# Reshaping a nanobody against a Bacteroidota nucleotidyltransferase

The surface this nanobody covered on a Bacteroidota nucleotidyltransferase was largely helical, with exposed hydrophobic side chains among charged and polar ones, and acidic loops alongside. All structures and outcomes here were predicted by computer, and none was checked in an experiment.

Target sequence: MDKETVFSIAEKYLYFLVKEKKYDIKKAYLFGSYAKGTAHKDSDIDLAFVVPNDIDTFDMQIQFMFLSRNFSVDIEPHPIKEEDFNISNHLASEIMNTGCEIKLSK

Starting nanobody: QVQLQESGGGLVEAGGSLRLSCLGSGLPSRYYYVGWFRQAPGKEREFVASIRASDGSTIYADSVKGRFTISRDNAKNTVYLQMSSLKPEDTAVYYCAGLTRRSKNVWGQGTQVTVSS

A model of the two together, with the target as the first chain:
Amino acid sequence: MDKETVFSIAEKYLYFLVKEKKYDIKKAYLFGSYAKGTAHKDSDIDLAFVVPNDIDTFDMQIQFMFLSRNFSVDIEPHPIKEEDFNISNHLASEIMNTGCEIKLSK
Amino acid sequence: QVQLQESGGGLVEAGGSLRLSCLGSGLPSRYYYVGWFRQAPGKEREFVASIRASDGSTIYADSVKGRFTISRDNAKNTVYLQMSSLKPEDTAVYYCAGLTRRSKNVWGQGTQVTVSS
Repeated sequence: MDKETVFSIAEKYLYFLVKEKKYDIKKAYLFGSYAKGTAHKDSDIDLAFVVPNDIDTFDMQIQFMFLSRNFSVDIEPHPIKEEDFNISNHLASEIMNTGCEIKLSK
Repeated sequence: QVQLQESGGGLVEAGGSLRLSCLGSGLPSRYYYVGWFRQAPGKEREFVASIRASDGSTIYADSVKGRFTISRDNAKNTVYLQMSSLKPEDTAVYYCAGLTRRSKNVWGQGTQVTVSS
């Protein structure tokens, strides 16, 4: 898959999570190899979801994994609390430096 | 996807209990997670509970916490959903699902649970 196709899949998945399932997602990003242009056919689709601080992100990740399989089996969801989404967090720093924000159209 | 088969659904009065069973070859250890979902008429399918195959750790939707318990019996290749303090809003078709690495979920055919007031 190319990056534009992956981004389109990610947009549909985000729409479903926000509009149909009503999850409170503040921001979403494509990151990892597809965002950096180093992806191959077996690469994960790494998606980050910035969520409120009171969310159990481990529980949410499992729910998101079950829900992702109708969009792509390669999706790896990564919920991140707002308080952890800063440059001192290694994963958040990678997302800020190389990630592509996914925005829902109006 | 006949690899998972639910049973134990039925009609029960509010406040009552039911135990659902999900039978499948290699259940649960064949899967990464095994979960229960439900779908009421005219609504989207929603997550109920899951159990991690490797260590038996569990998570629950907020709407069922304290009332439902997911468990397993590896010797019987079975995952259970014990439902208690049932409410009319629990009325739905209940589905068992297996989450695999890099494959579509494996779904059962569903079992109807009807809670009368």

Numbering runs sequentially along each chain and follows no antibody scheme. Every change was made in the nanobody, in or around its binding loops (CDR1, CDR2 and CDR3). Each round began from the best design so far, the parent.

## Round 1: Ile59→His, Ser103→Ile, Lys104→Asp

Ile59 in CDR2 rested against the target's Asp59 and Ile62, while Ser103 and Lys104 in CDR3 only grazed the target around Arg69 and Val73. With histidine, isoleucine and aspartate in their places, predicted affinity worsened sharply.

No reliable bound arrangement emerged, and the parent stayed. Lost hydrophobic packing or the charge reversal at 104 could have contributed, but the changes were not separated.

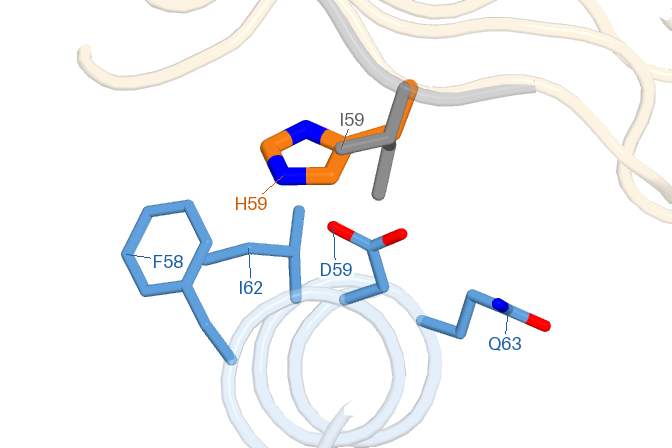
Ile59→His overlaid on the parent's pose, with the old side chain gray, the new one orange, and target residues Phe58, Asp59, Ile62 and Gln63 blue. Only one of the repeated predictions is pictured each time, with dashes for its possible hydrogen bonds; the description keeps to bonds found in a majority of the models.

## Round 2: Tyr33→Val, Ala97→Val, Thr100→Ser

Tyr33 in CDR1 lay against the target's Ile62 and Phe66. In CDR3, Ala97 hardly reached that phenylalanine, and Thr100 made a backbone hydrogen bond to target Arg69. Assessed against the target, this variant showed a gain in predicted affinity and became the parent.

Val33 and Ser100 preserved the old contacts, and Val97 now pressed against Phe66. The nanobody's Tyr32 also reached target Ile62, and its Arg101 formed a salt bridge with target Glu76. Fuller packing around the phenylalanine ring plausibly helped, though no single change could be credited.

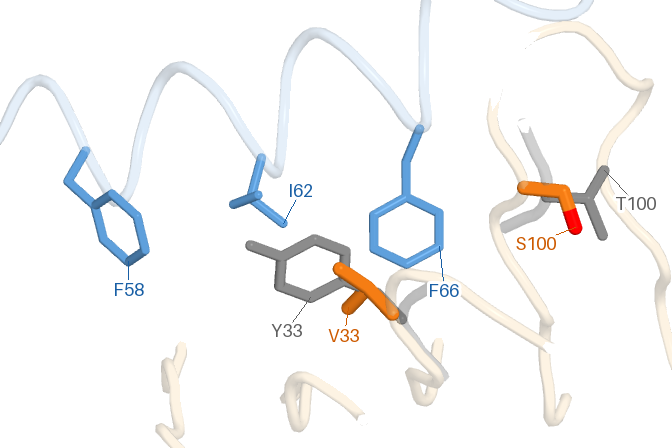
Tyr33→Val and Thr100→Ser with target residues Phe58, Ile62 and Phe66.

## Round 3: Arg102→Glu

Arg102 in CDR3 formed salt bridges with the target's Asp44 and Asp74 and hydrogen-bonded to the backbone of its Asp42. The binder with Arg102→Glu was predicted to be a far weaker hit than the parent.

It could not be placed on the target with confidence. Glutamate would bring negative charge into a cluster of aspartates, probably turning attraction into repulsion.

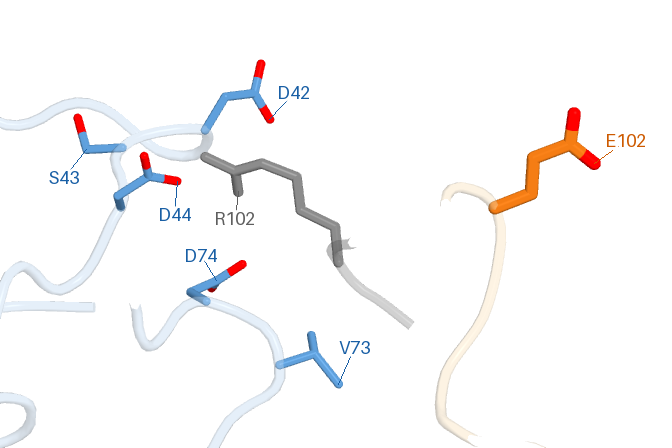
Arg102→Glu overlaid on the parent's pose beside target Asp42, Asp44 and Asp74.

## Round 4: Ile59→Lys, Ser100→Gln, Asn105→Glu

Ile59 touched target Asp59 and Ile62, and Ser100 made a backbone hydrogen bond to target Arg69. Asn105 in CDR3 leaned on that arginine and hydrogen-bonded to the backbone of target Phe66. Computed binding strength for this variant was far lower than for the parent.

No dependable complex was available to explain why. Lysine might have disturbed the packing at 59, and glutamate lacks the amide with which asparagine can donate a hydrogen bond.

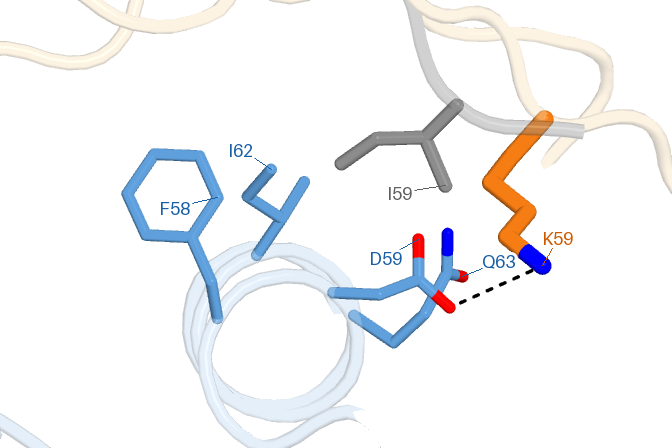
Ile59→Lys with target Phe58, Asp59, Ile62 and Gln63.

## Round 5: Ser103→Leu

In this parent, Ser103 made a backbone hydrogen bond to the target's Arg69. With Ser103→Leu engineered in, the nanobody was predicted to be an essentially unchanged partner, and the parent was kept.

Leu103 made the same bond. A main-chain contact can survive a very different side chain, which probably explained the tolerance.

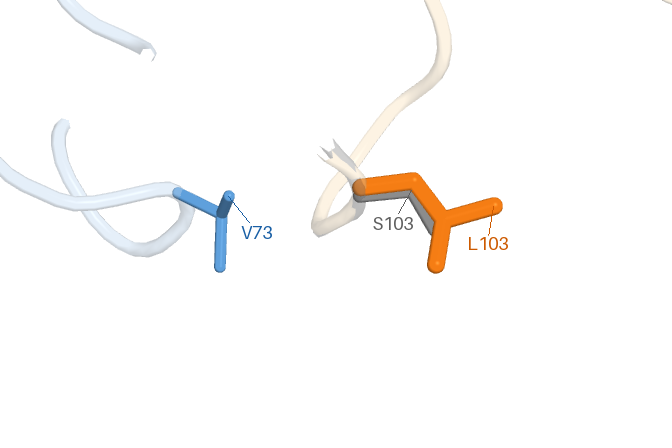
Ser103→Leu beside target Val73.

## Round 6: Leu99→Val

Leu99 in CDR3 nestled against the target's Met65, Phe66 and Arg69. After Leu99→Val, modelled affinity for the target worsened greatly.

The variant found no convincing binding position. Valine is still hydrophobic, but it is shorter and branches nearer the backbone, so it may have been unable to span this patch.

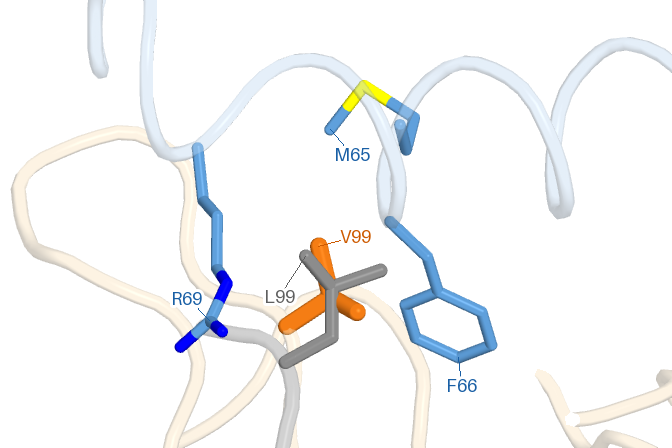
Leu99→Val with target Met65, Phe66 and Arg69.

## Round 7: Arg102→Gln

Glutamine replaced the arginine that engaged target Asp42, Asp44 and Asp74. Evaluated against the target, the variant showed a large loss in predicted affinity.

Its placement was uncertain. Glutamine can donate hydrogen bonds but cannot form salt bridges, suggesting that polarity alone was not enough for these acidic loops.

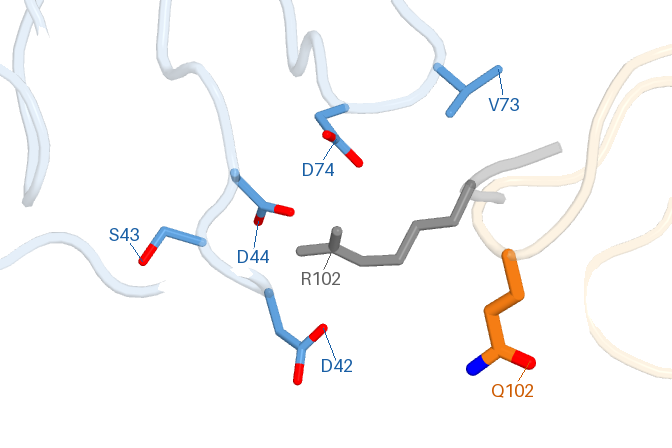
Arg102→Gln superimposed on the parent's pose near target Asp42, Asp44 and Asp74.

## Round 8: Val97→Tyr, Leu99→Arg, Ser100→Gln

Val97 and Leu99 both contacted target Phe66. Leu99 also met target Met65 and Arg69, and Ser100 made its backbone bond to that arginine. The binder with these changes was a much weaker predicted hit than the parent.

No trustworthy interface resulted. Tyrosine may have crowded position 97, and arginine at 99 would put positive charge beside the target's Arg69, but neither effect was isolated.

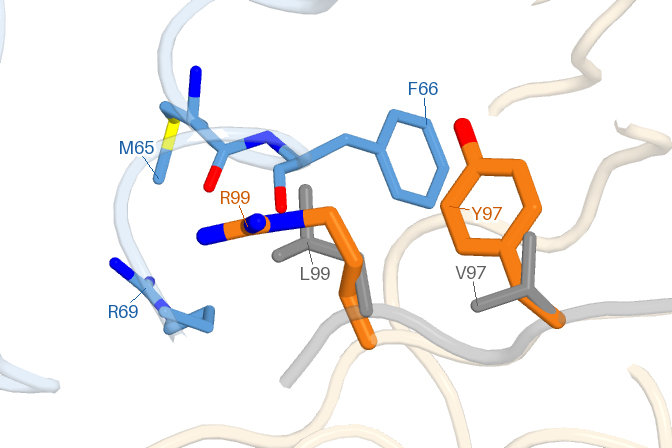
Leu99→Arg and Val97→Tyr laid onto the parent's pose with target Met65, Phe66 and Arg69.

## Round 9: Gly35→Met, Leu99→Tyr, Asn105→Tyr

Gly35 in CDR1 just brushed target Phe66. Leu99 covered target Met65, Phe66 and Arg69, and Asn105 bonded to the phenylalanine's backbone. Predicted binding strength for the variant fell far below the parent's.

The bound arrangement was unresolved. Every change added bulk near Phe66, so overcrowding was plausible, although the result did not show which residue was responsible.

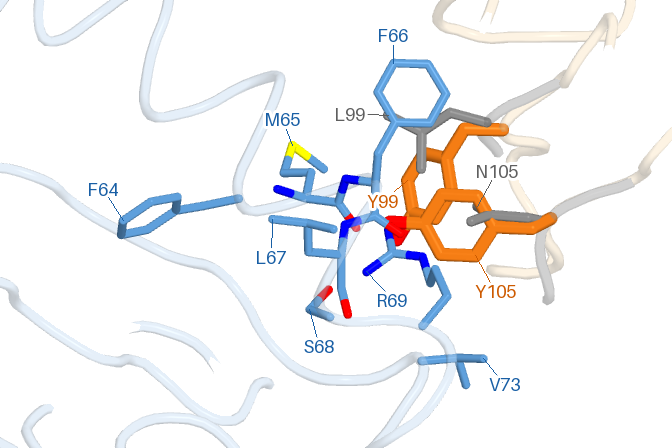
Leu99→Tyr and Asn105→Tyr overlaid on the parent's pose around target Met65, Phe66, Leu67 and Arg69.

## Round 10: Arg102→Ile

Arg102 paired with the target's Asp44 and Asp74. With isoleucine built in instead, the target was expected to find the nanobody a far looser partner.

No credible complex emerged. A hydrocarbon side chain offers carboxylates neither charge nor hydrogen bonds, which likely left the acidic loops without a partner.

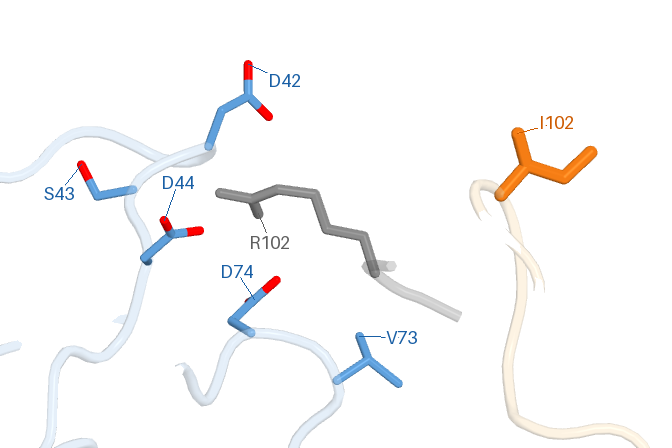
Arg102→Ile placed on the parent's pose beside target Asp42, Asp44 and Asp74.

## Round 11: Ile59→Asn, Val97→Ala, Arg102→Ser

Ile59 sat against target Asp59 and Ile62, Val97 against target Phe66, and Arg102 between target Asp44 and Asp74. Following these changes, predicted affinity worsened steeply.

New contacts could not be assigned reliably. Losing the charge at 102 may have been enough, given the earlier single changes there, and reduced packing at 59 and 97 could have added to the cost.

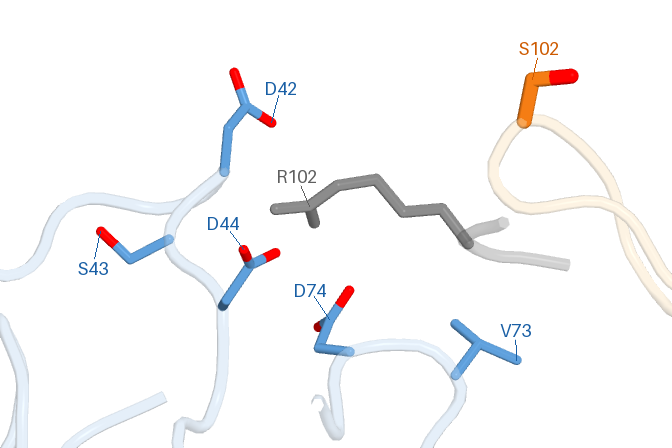
Arg102→Ser overlaid on the parent's pose with target Asp42, Asp44 and Asp74.

## Round 12: Val33→Tyr, Val97→Ala, Asn105→Pro

Val33 touched target Ile62 and Phe66. Val97 also met the phenylalanine, and Asn105 bonded to its backbone. Modelled against the target, this variant showed a large loss in affinity.

It had no well-defined bound position. The changes at 33 and 97 merely restored starting residues, making proline the main suspect: it removes the side-chain amide and constrains the loop's backbone.

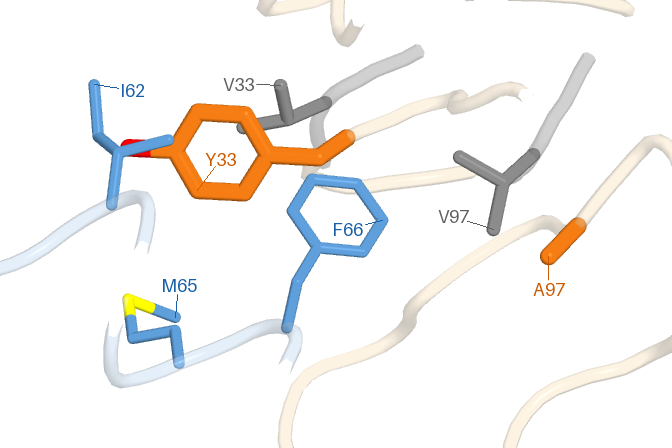
Val33→Tyr and Val97→Ala with target Ile62, Met65 and Phe66.

## Round 13: Ile59→Asn, Ser100→Val, Asn105→Trp

Ile59 contacted target Asp59 and Ile62, while Ser100 and Asn105 hydrogen-bonded to target Arg69 and Phe66, respectively. The binder carrying these changes was computed to be a far weaker hit than the parent.

Without a reliable structure, the cause remained open. Asparagine offers less hydrophobic surface at 59, and tryptophan may not have fitted where a small amide had approached the target's backbone.

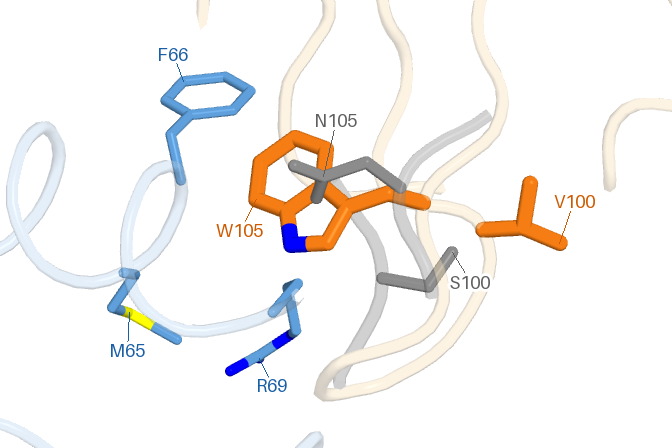
Asn105→Trp and Ser100→Val superimposed on the parent's pose with target Met65, Phe66 and Arg69.

## Round 14: Arg102→Ser, Ser103→Leu, Asn105→Lys

Arg102 engaged the target's acidic loops, Ser103 its Arg69, and Asn105 its Phe66 backbone and Arg69. Expected binding strength for this variant was much lower than for the parent.

Its position on the target was unclear. Ser103→Leu had been neutral alone, so the likelier causes were the lost salt bridges at 102 or a lysine brought near the target's arginine.

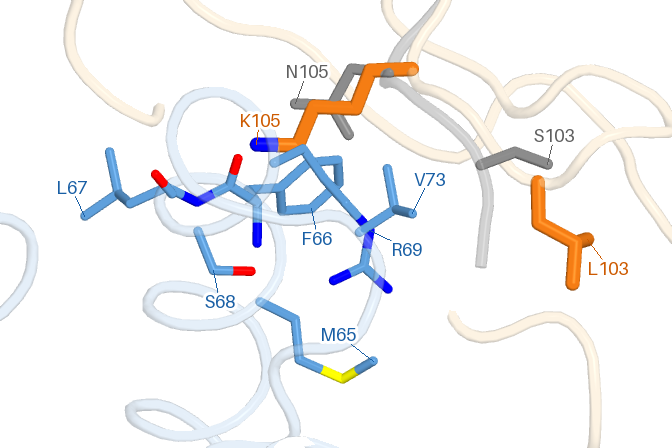
Asn105→Lys and Ser103→Leu laid onto the parent's pose near target Phe66, Arg69 and Val73.

## Round 15: Val97→Leu, Leu99→Glu, Asn105→Lys

Val97, Leu99 and Asn105 all contacted target Phe66, and the latter two also touched target Arg69. With these changes engineered in, the nanobody was predicted to be a much looser partner.

No convincing interface formed. Burying glutamate against the target's Met65 and Phe66 would probably be costly, though the accompanying changes could also have been responsible.

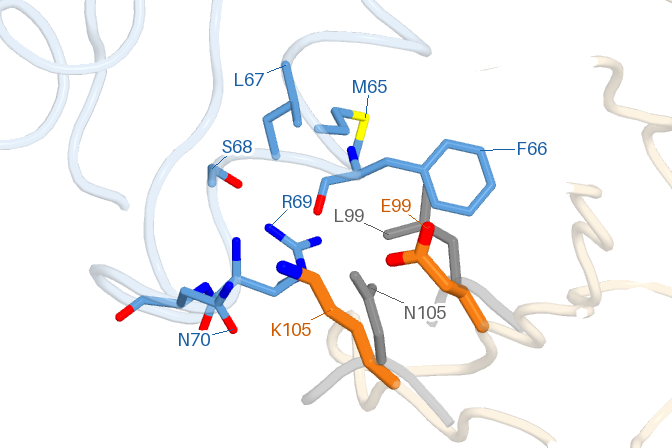
Asn105→Lys and Leu99→Glu overlaid on the parent's pose around target Met65, Phe66 and Arg69.

## Round 16: Arg102→Lys

Arg102 bridged target Asp44 and Asp74 and bonded to the backbone of target Asp42. With Arg102→Lys, predicted affinity improved, and the variant became the parent.

Lysine kept those interactions and added a hydrogen bond to the backbone of target Ser43. The nanobody's Phe47 and Ser50 also came to rest against target Phe66. Positive charge appeared to be the requirement at 102, and lysine's compact ammonium group may have fitted the loops better than arginine's broad guanidinium.

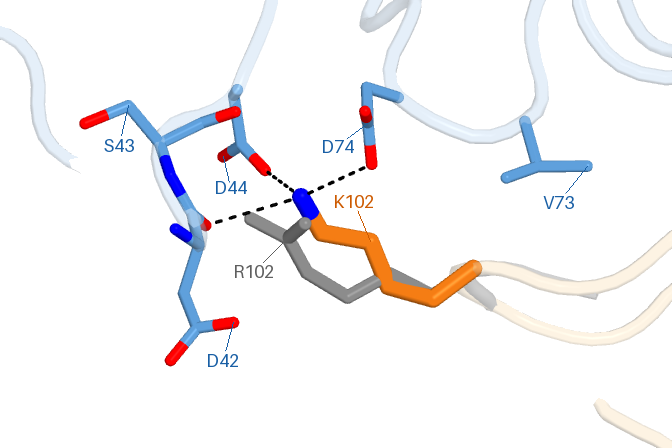
Arg102→Lys with target Asp42, Ser43, Asp44 and Asp74.

## Round 17: Val33→Tyr, Leu99→Tyr, Arg101→Tyr

Val33 lay against target Ile62 and Phe66, and Leu99 against target Met65, Phe66 and Arg69. Arg101 in CDR3 by now only skimmed target Arg69 and Glu76. Assessed against the target, the variant gained predicted affinity, and all three tyrosines were kept.

Tyr33 added a contact with target Met65. Tyr99 retained leucine's packing and hydrogen-bonded to target Arg69, which Tyr101 merely grazed. Elsewhere, the nanobody's Ile59 reached target Phe58 and its Lys65 formed a salt bridge with target Asp59, while its Tyr32 lost contact with target Ile62 and Met65.

Tyrosine's ring and hydroxyl plausibly suited the partly hydrophobic, partly polar surface at 99, though its contribution was not isolated. Leu99→Tyr had also appeared in round 9, suggesting that the loss there arose from its companions or the different parent.

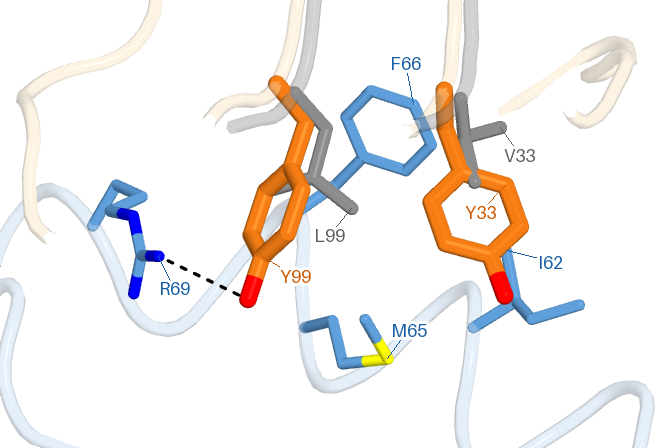
Leu99→Tyr and Val33→Tyr with target Ile62, Met65, Phe66 and Arg69.

## The resulting nanobody

The round 17 design was the best overall, with a confidently modelled interface and far better predicted binding than the start. It carried Ala97→Val, Leu99→Tyr, Thr100→Ser, Arg101→Tyr and Arg102→Lys, while position 33 had returned to tyrosine.

Final sequence: QVQLQESGGGLVEAGGSLRLSCLGSGLPSRYYYVGWFRQAPGKEREFVASIRASDGSTIYADSVKGRFTISRDNAKNTVYLQMSSLKPEDTAVYYCVGYSYKSKNVWGQGTQVTVSS

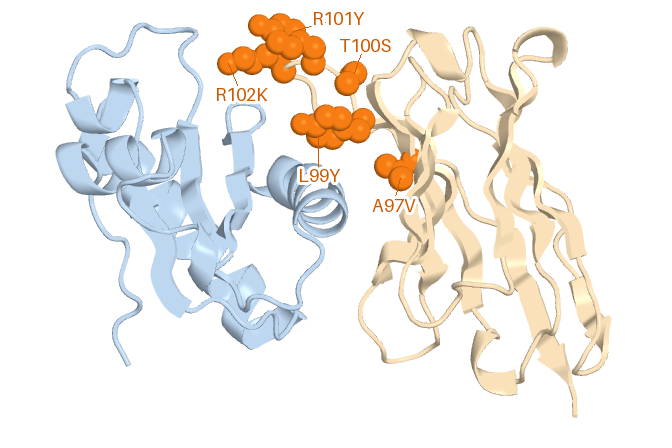
The whole final complex, with the target pale blue, the nanobody pale orange, and side chains that differ from the start as orange spheres.

## What this target wants from a binder

The predictions favored close packing around the target's Ile62, Met65 and Phe66. The nanobody supplied it through Tyr33, Ile59, Val97 and Tyr99, supported by framework Phe37 and Phe47. Position 99 appeared to need a large, mostly hydrophobic side chain such as leucine or tyrosine.

They also favored a positive charge at nanobody position 102, facing target Asp44 and Asp74, with lysine ahead of arginine. Positions 100 and 103 held target Arg69 through backbone hydrogen bonds and tolerated some variation. Keeping Asn105 and Ile59 looked prudent, since every variant replacing either fared much worse, though always alongside other changes.

The predictions argued most clearly against a neutral or acidic residue at 102 and against shortening 99 to valine. More tentatively, they disfavored charge at 99 and added bulk at several positions around the target's Phe66 when 35, 97 or 105 was among them.